# Nanobody design against a response regulator receiver domain-containing protein

Target sequence: MRCLLIDDSPRYLRAARALLEREGVAVVGMAQTGEEALARVAELRPDVTLVDINLSGESGFDLARRLTSGQHHDGRPQVILISSHSADDFEDLIESSPAAGFLDKSNLSAAAIASLVGAD

Starting nanobody (VHH), numbered sequentially along the chain: EVQLVESGGGLVQPGGSLRLSCAASGFTSFNYAYAWFRQAPGKEREGVSGIRVNNGNTYYADSVKGRFTISSDNAKNTVYLQMNSLRPEDTAVYYCARQRINLYGVLDPSNYSYWGKGTLVTVSS

Predicted starting complex, target first:
């Protein structure tokens, strides 16, 4: 599984990459902004993209919509929203989101990602 | 307004079968995790079986594996639980539930925001 991480915290990006790679997920890239994220998705074609909902300059909900608007099924990225806050804090935005799932950052793991986006 | 309506409960003899249905209405999308939970008198509510409609993944408590099958009919926005080889210990109120967004832990009741009113299953001679 090839994963792209999007978060405006370099510290979090390093920690999340280390955790996921230890658990067997290939972190193929990282980005700190929405524009960088779009460029890296086009370049790297990840299987899953983790998007922090609190990004500088753009909401992670808006970025998730932009990332999933593609018409190509075989290259369509799966987006998981990540946050330090509960999903309950974002009820309306979640209801309209095309994201495959939502994870609290404290529950990040390879197993959680596979559960949300993987087919067995 | 969103709604989950269970049906198919009843009285059945040990070794018998029942099929529970959960009709979902009012949701913007059916493509989320649904699960059946059950609660016997004097016991905690427990996860029985779950399905992520968006990817087809299914989950079962160890106590029901091989006897129960969860499925969905996306055209009818309905989730089913086929219960075979029923035992007296399967007697409980069965609840259908839906996650607000796909969360990790399909059989964890704390991850569910929408609940039906339940349907009673009694397995007795």
């Amino acid at each position: 599984m090839r994963c792209l991480l999007i978060d405006d915290s370099p510290r979090y990006l390093r920690a999340a990459r280390a955790l996921l790679e230890r658990e067997g997920v290939a972190v193929v890239g990282m980005a700190q902004t929405g524009e960088e994220a779009l460029a890296r998705v086009a370049e790297l074609r990840p299987d899953v993209t983790l998007v922090d909902i609190n990004l500088s300059g753009e909401s992670g909900f808006d970025l998730a919509r932009r990332l999933t608007s593609g018409q190509h099924h075989d290259g369509r990225p799966q987006v998981i929203l990540i946050s330090s806050h509960s999903a309950d804090d974002f009820e309306d935005l979640i209801e309209s989101s095309p994201a495959a799932g939502f994870l609290d950052k404290s529950n990040l793991s390879a197993a959680a990602i596979a559960s949300l986006v993987g087919a067995d | 307004e969103v709604q989950l309506v269970e049906s198919g409960g009843g009285l059945v003899q040990p070794g018998g079968s029942l099929r529970l249905s959960c009709a979902a209405s009012g949701f913007t999308s059916f493509n989320y995790a649904y699960a059946w939970f059950r609660q016997a008198p004097g016991k905690e509510r427990e996860g029985v079986s779950g399905i992520r409609v968006n990817n087809g993944n299914t989950y079962y408590a160890d106590s029901v594996k091989g006897r129960f099958t969860i499925s969905s009919d996306n055209a009818k926005n309905t989730v089913y639980l086929q219960m075979n080889s029923l035992r007296p210990e399967d007697t409980a109120v069965y609840y259908c539930a839906r996650q607000r967004i796909n969360l990790y832990g399909v059989l964890d009741p704390s991850n569910y925001s929408y609940w039906g009113k339940g349907t009673l299953v009694t397995v007795s001679s």

All structures and binding outcomes here are computed predictions, and none comes from an experiment.

## 1. L103Y

The model predicts that L103Y, in CDR3, impairs binding. Neither the starting nanobody nor this candidate is placed reliably on the target, so no contacts explain the cost of trading leucine for a larger, more polar aromatic. The start remains the working design.

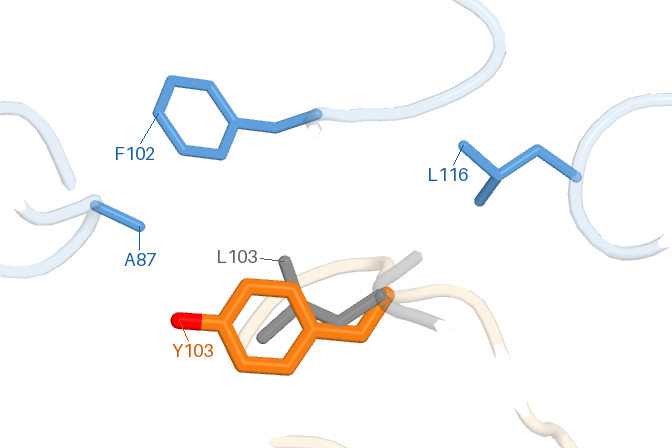
L103Y near target A87, F102 and L116, with the old side chain in gray, the new one in orange and the target in blue. Here and below, any dashes link polar atoms that lie close in one sampled model; the text counts only contacts that most of the models share.

## 2. N55Q+R100W

Carrying N55Q+R100W, the nanobody is predicted to bind more weakly than the working design. One mutation lengthens an amide in CDR2, and the other replaces a positive charge in CDR3 with a bulky ring. The pose stays uncertain, and their effects cannot be separated. Both are dropped.

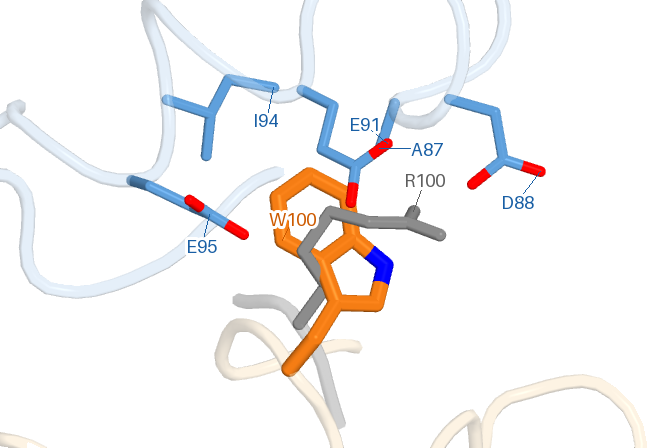
R100W near target A87, D88, E91, I94 and E95.

## 3. N55E

Benchmarked against the working design, N55E ranks lower for predicted binding. It adds a negative charge to CDR2, but without a dependable pose the loss cannot be traced to any contact. Asparagine stays.

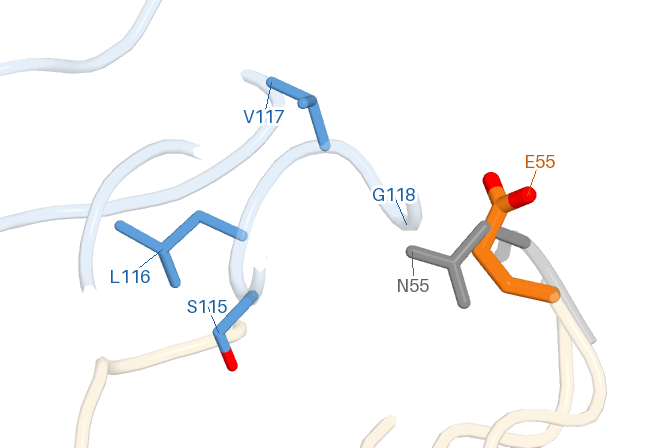
N55E near target S115, L116, V117 and G118.

## 4. N102D

In the predictions, N102D appears roughly neutral. Aspartate keeps the size of this CDR3 asparagine while adding a negative charge. Neither version docks convincingly, so the tie says little about the position, and the working design is unchanged.

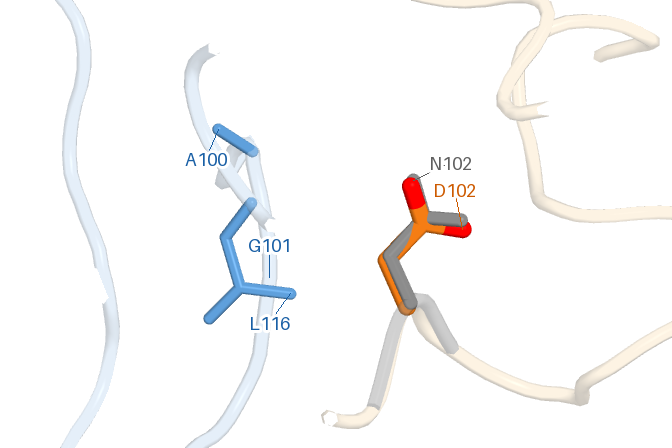
N102D near target A100, G101 and L116.

## 5. I101F

The model predicts improved binding for I101F. A well-defined pose now emerges, with the new CDR3 phenylalanine resting against target A87, E91, I94 and E95. Its broad ring probably covers the nonpolar side chains and glutamate stems of this helical patch better than isoleucine can. This candidate becomes the working design.

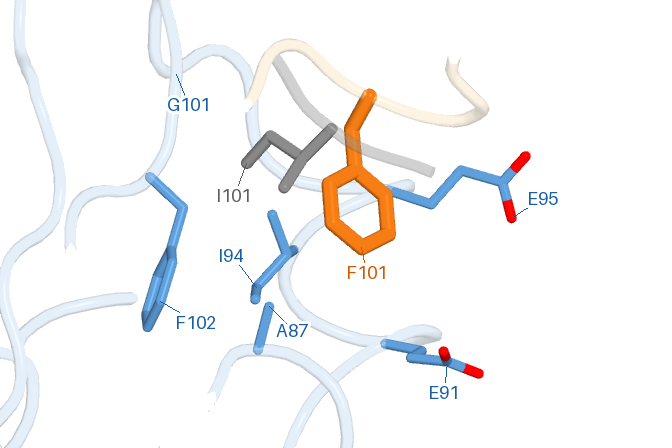
I101F near target A87, E91, I94, E95, G101 and F102.

## 6. N102F

With N102F, the nanobody is expected to be a much weaker binder. Its N102 hydrogen-bonds to the backbone of target A100 and pairs backbone to backbone with target F102, a strand residue. With phenylalanine, the model can no longer settle on a pose. The ring cannot make a side-chain hydrogen bond and may crowd the pairing. It is discarded.

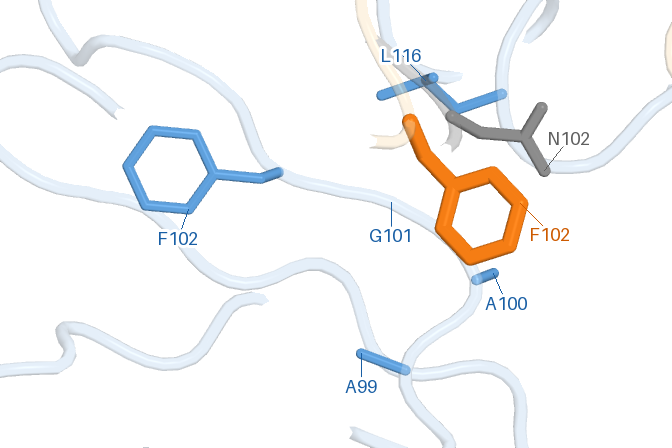
N102F near target A99, A100, G101, F102 and L116.

## 7. L103R

Compared with the working design, L103R ranks far higher for predicted binding. Leucine lies against target F102, whereas arginine only grazes target A87, F102 and L116. Elsewhere, nanobody N31 gains hydrogen bonds to the backbone of target P98 and A99 and contact with A100. Nanobody R52 and N55 lose contacts with target S115, and N55 loosens against G118.

Arginine's light contacts do not explain so large a gain, though its charge may suit the acidic target helix nearby. L103R is carried forward.

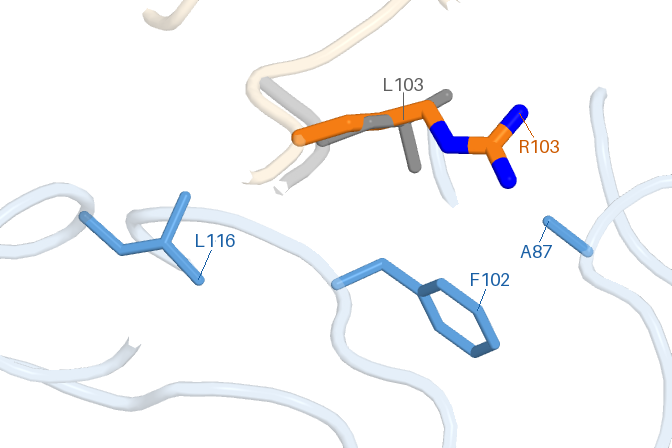
L103R near target A87, F102 and L116.

## 8. Y104R

Y104R appears to compromise predicted binding severely. The CDR3 tyrosine sits against A111, A112 and S115 on a target helix, and with arginine the pose becomes unreliable. These small residues probably offer a surface that suits a flat ring and does little for a flexible, charged chain. Tyrosine stays.

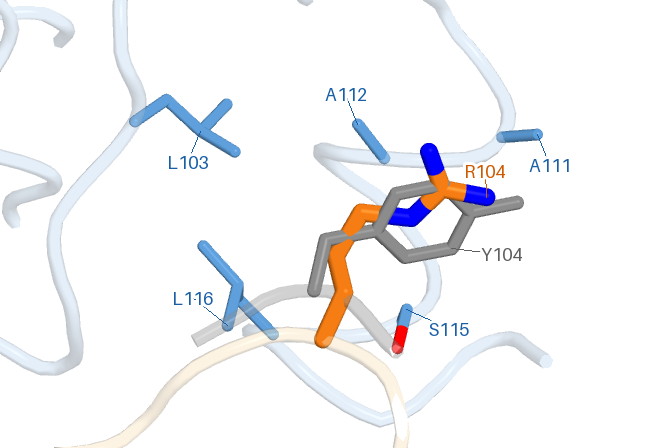
Y104R near target L103, A111, A112, S115 and L116.

## 9. Y32K+N55H

Model output for Y32K+N55H points to improved binding. In CDR1, Y32 has no lasting contact, and lysine just reaches target E95. In CDR2, N55 only brushes target V117 and G118, while histidine lies against both and hydrogen-bonds to the backbone of S115 and G118. Nanobody R52 regains its contact with target S115, and the N31 contacts disappear.

Histidine's polar ring plausibly suits the exposed backbone at this helix end, but neither mutation is tested alone, so the credit belongs to the pair. Both enter the working design.

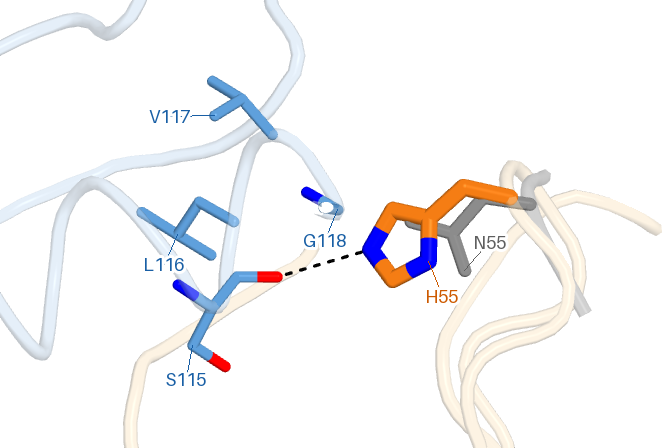
N55H near target S115, L116, V117 and G118.

## 10. F101W

Carrying F101W, the nanobody is predicted to bind about as well as the working design. Tryptophan keeps the contacts with target A87, E91, I94 and E95 but not the one with F102. The patch seems to accept a larger aromatic without rewarding it, so phenylalanine is retained.

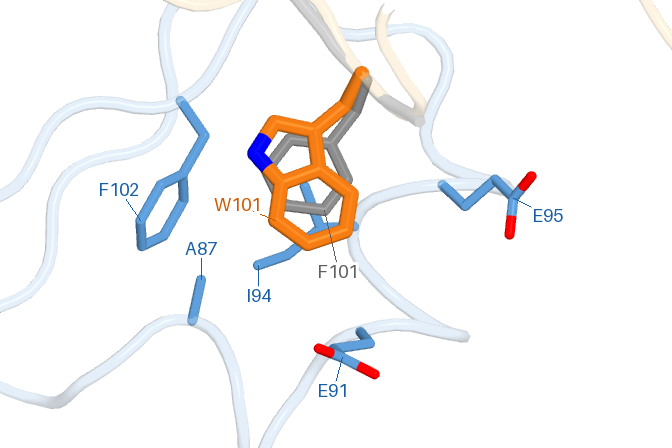
F101W near target A87, E91, I94, E95 and F102.

## 11. N57F

Set against the working design, N57F ranks lower for predicted binding. The CDR2 asparagine hydrogen-bonds to target D120, whereas phenylalanine leans on G118. Nanobody Y59 also leaves D120 and bonds to target S115, and Y104 loses target A111. Nonpolar contact seems a poor exchange for the hydrogen bonds around the aspartate. N57 stays.

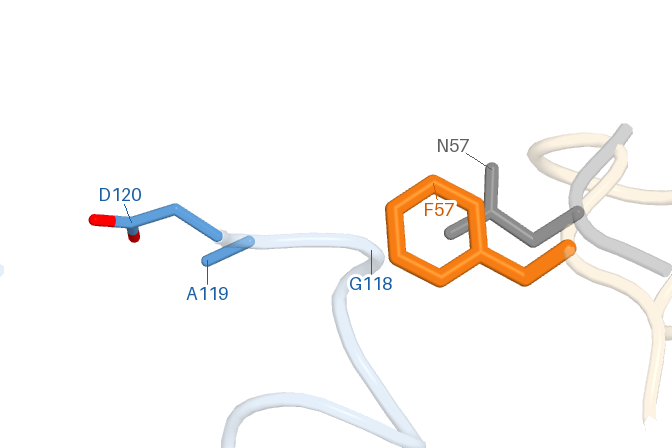
N57F near target G118, A119 and D120.

## 12. R100T+R103Q

The predictions suggest that R100T+R103Q weakens binding. Nanobody R100 forms salt bridges with target E91, D92 and E95. Threonine still touches both glutamates and hydrogen-bonds to E91, but has no charge to pair with them. Q103 skims target F102 and L116 without reaching A87, and nanobody F101 loses target E95.

The missing salt bridges are a likely cause, although two positive charges go at once and either could matter. Both arginines are kept.

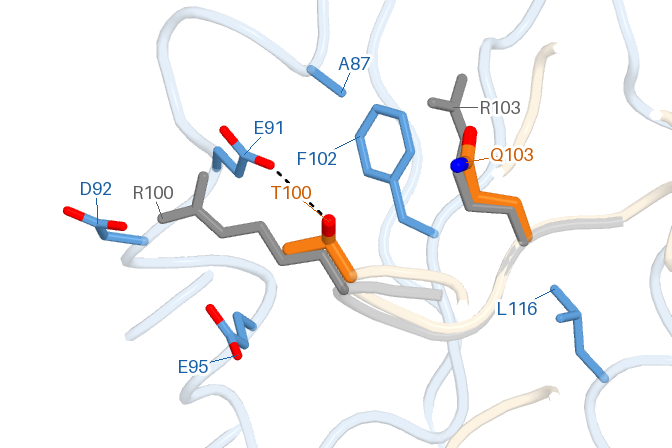
R100T+R103Q near target A87, E91, D92, E95, F102 and L116.

## 13. R103S

The model predicts impaired binding for R103S. Serine replaces arginine's glancing contacts with a hydrogen bond to the backbone of target F102, while nanobody Y104 loses target A111. The new bond is apparently not enough, which suggests that arginine's charge or length matters more than its contacts show. R103 stays.

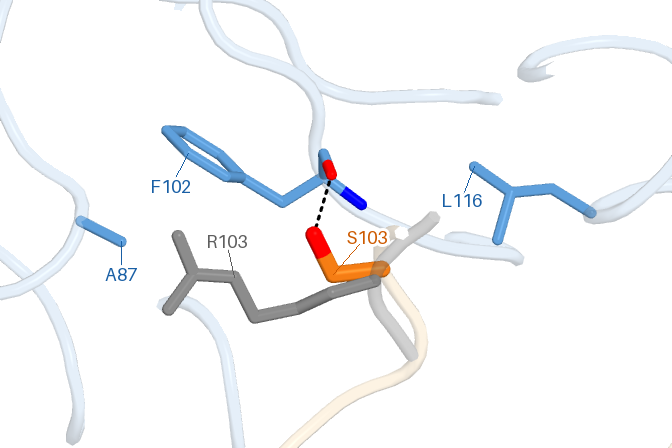
R103S near target A87, F102 and L116.

## 14. N102K

With N102K, the nanobody is expected to bind far more weakly. Lysine preserves the backbone pairing with target F102 but loses the bond to A100, reaching instead to target L116, which it touches and hydrogen-bonds through the backbone. Nanobody R52 and H55 lose contacts with target S115, and H55 slips off V117. The longer chain may displace CDR2, and this candidate is set aside.

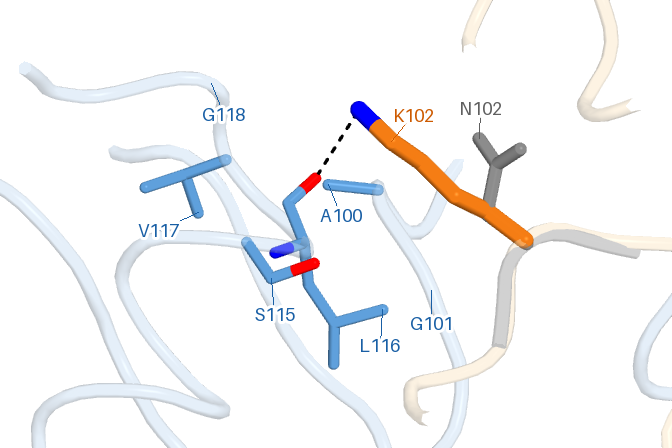
N102K near target A100, G101, S115, L116, V117 and G118.

## 15. F101M

Relative to the working design, F101M ranks lower for predicted binding. Methionine keeps target I94 and F102 and adds G101, but gives up A87, E91 and E95. Nanobody R98 gains a salt bridge with target E95, Y114 meets the same residue, and N57 meets target G118. These gains apparently cannot replace a ring's coverage of the helix, so F101 stays.

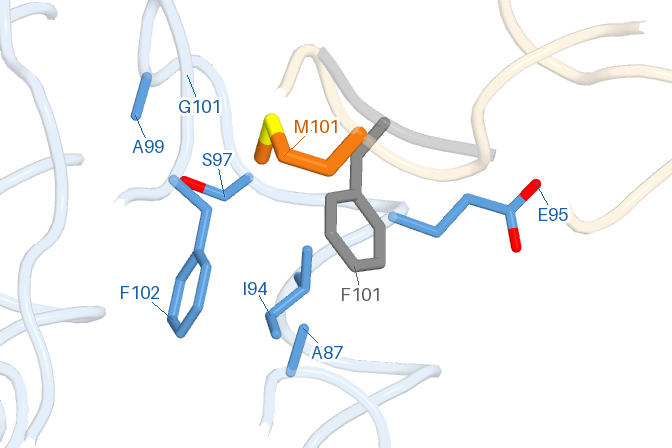
F101M near target A87, I94, E95, S97, A99, G101 and F102.

## 16. D108N

D108N appears neutral for predicted binding. Neither aspartate nor asparagine at this CDR3 position makes a persistent target contact, which may be why removing the charge matters little. The mutation is not adopted.

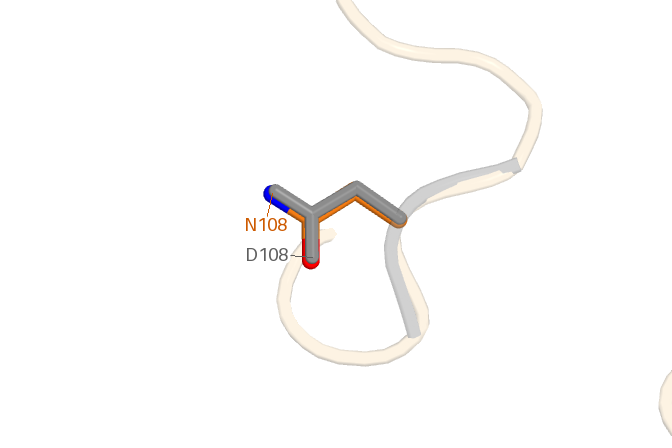
D108N, with no target residue close enough to be drawn.

## The final design

The best design overall carries Y32K+N55H+I101F+L103R. It has a confidently modelled interface and is predicted to bind far better than the start.

Final sequence: EVQLVESGGGLVQPGGSLRLSCAASGFTSFNKAYAWFRQAPGKEREGVSGIRVNHGNTYYADSVKGRFTISSDNAKNTVYLQMNSLRPEDTAVYYCARQRFNRYGVLDPSNYSYWGKGTLVTVSS

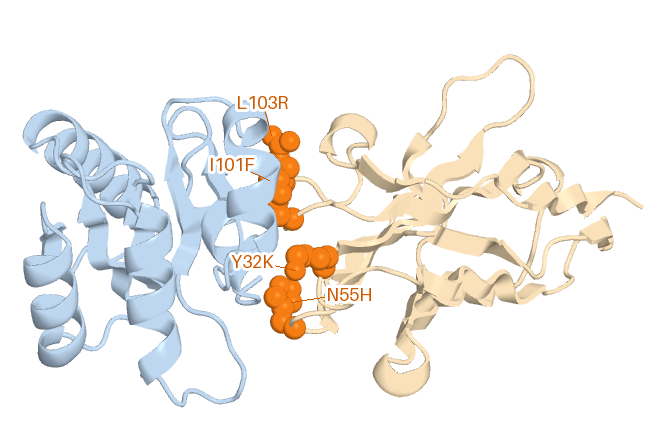
The final complex, with the target in pale blue, the nanobody in pale orange and side chains that differ from the start as orange spheres.

## What the target wants from a binder

In CDR3, the predictions favor an aromatic at 101 against the target's A87–E95 helix, and tyrosine at 104 over target A111, A112 and S115. They favor a compact hydrogen-bonding residue at 102, where asparagine fits against the target backbone. Arginine at 100 complements target E91, D92 and E95, though it is never changed alone. Arginine is also preferred at 103, for reasons its contacts leave unclear.

In CDR2, the predictions favor hydrogen-bonding side chains along the target's C-terminal end: R52 to S115, H55 to the backbone of S115 and G118, and N57 and Y59 to D120. Histidine at 55 is supported only together with K32 in CDR1.

The predictions argue against bulky or long side chains at nanobody position 102, methionine at 101, arginine at 104, phenylalanine at 57, and shortening R103 to serine. Glutamate at 55 and tyrosine at 103 also fare poorly, though only in designs whose pose is uncertain.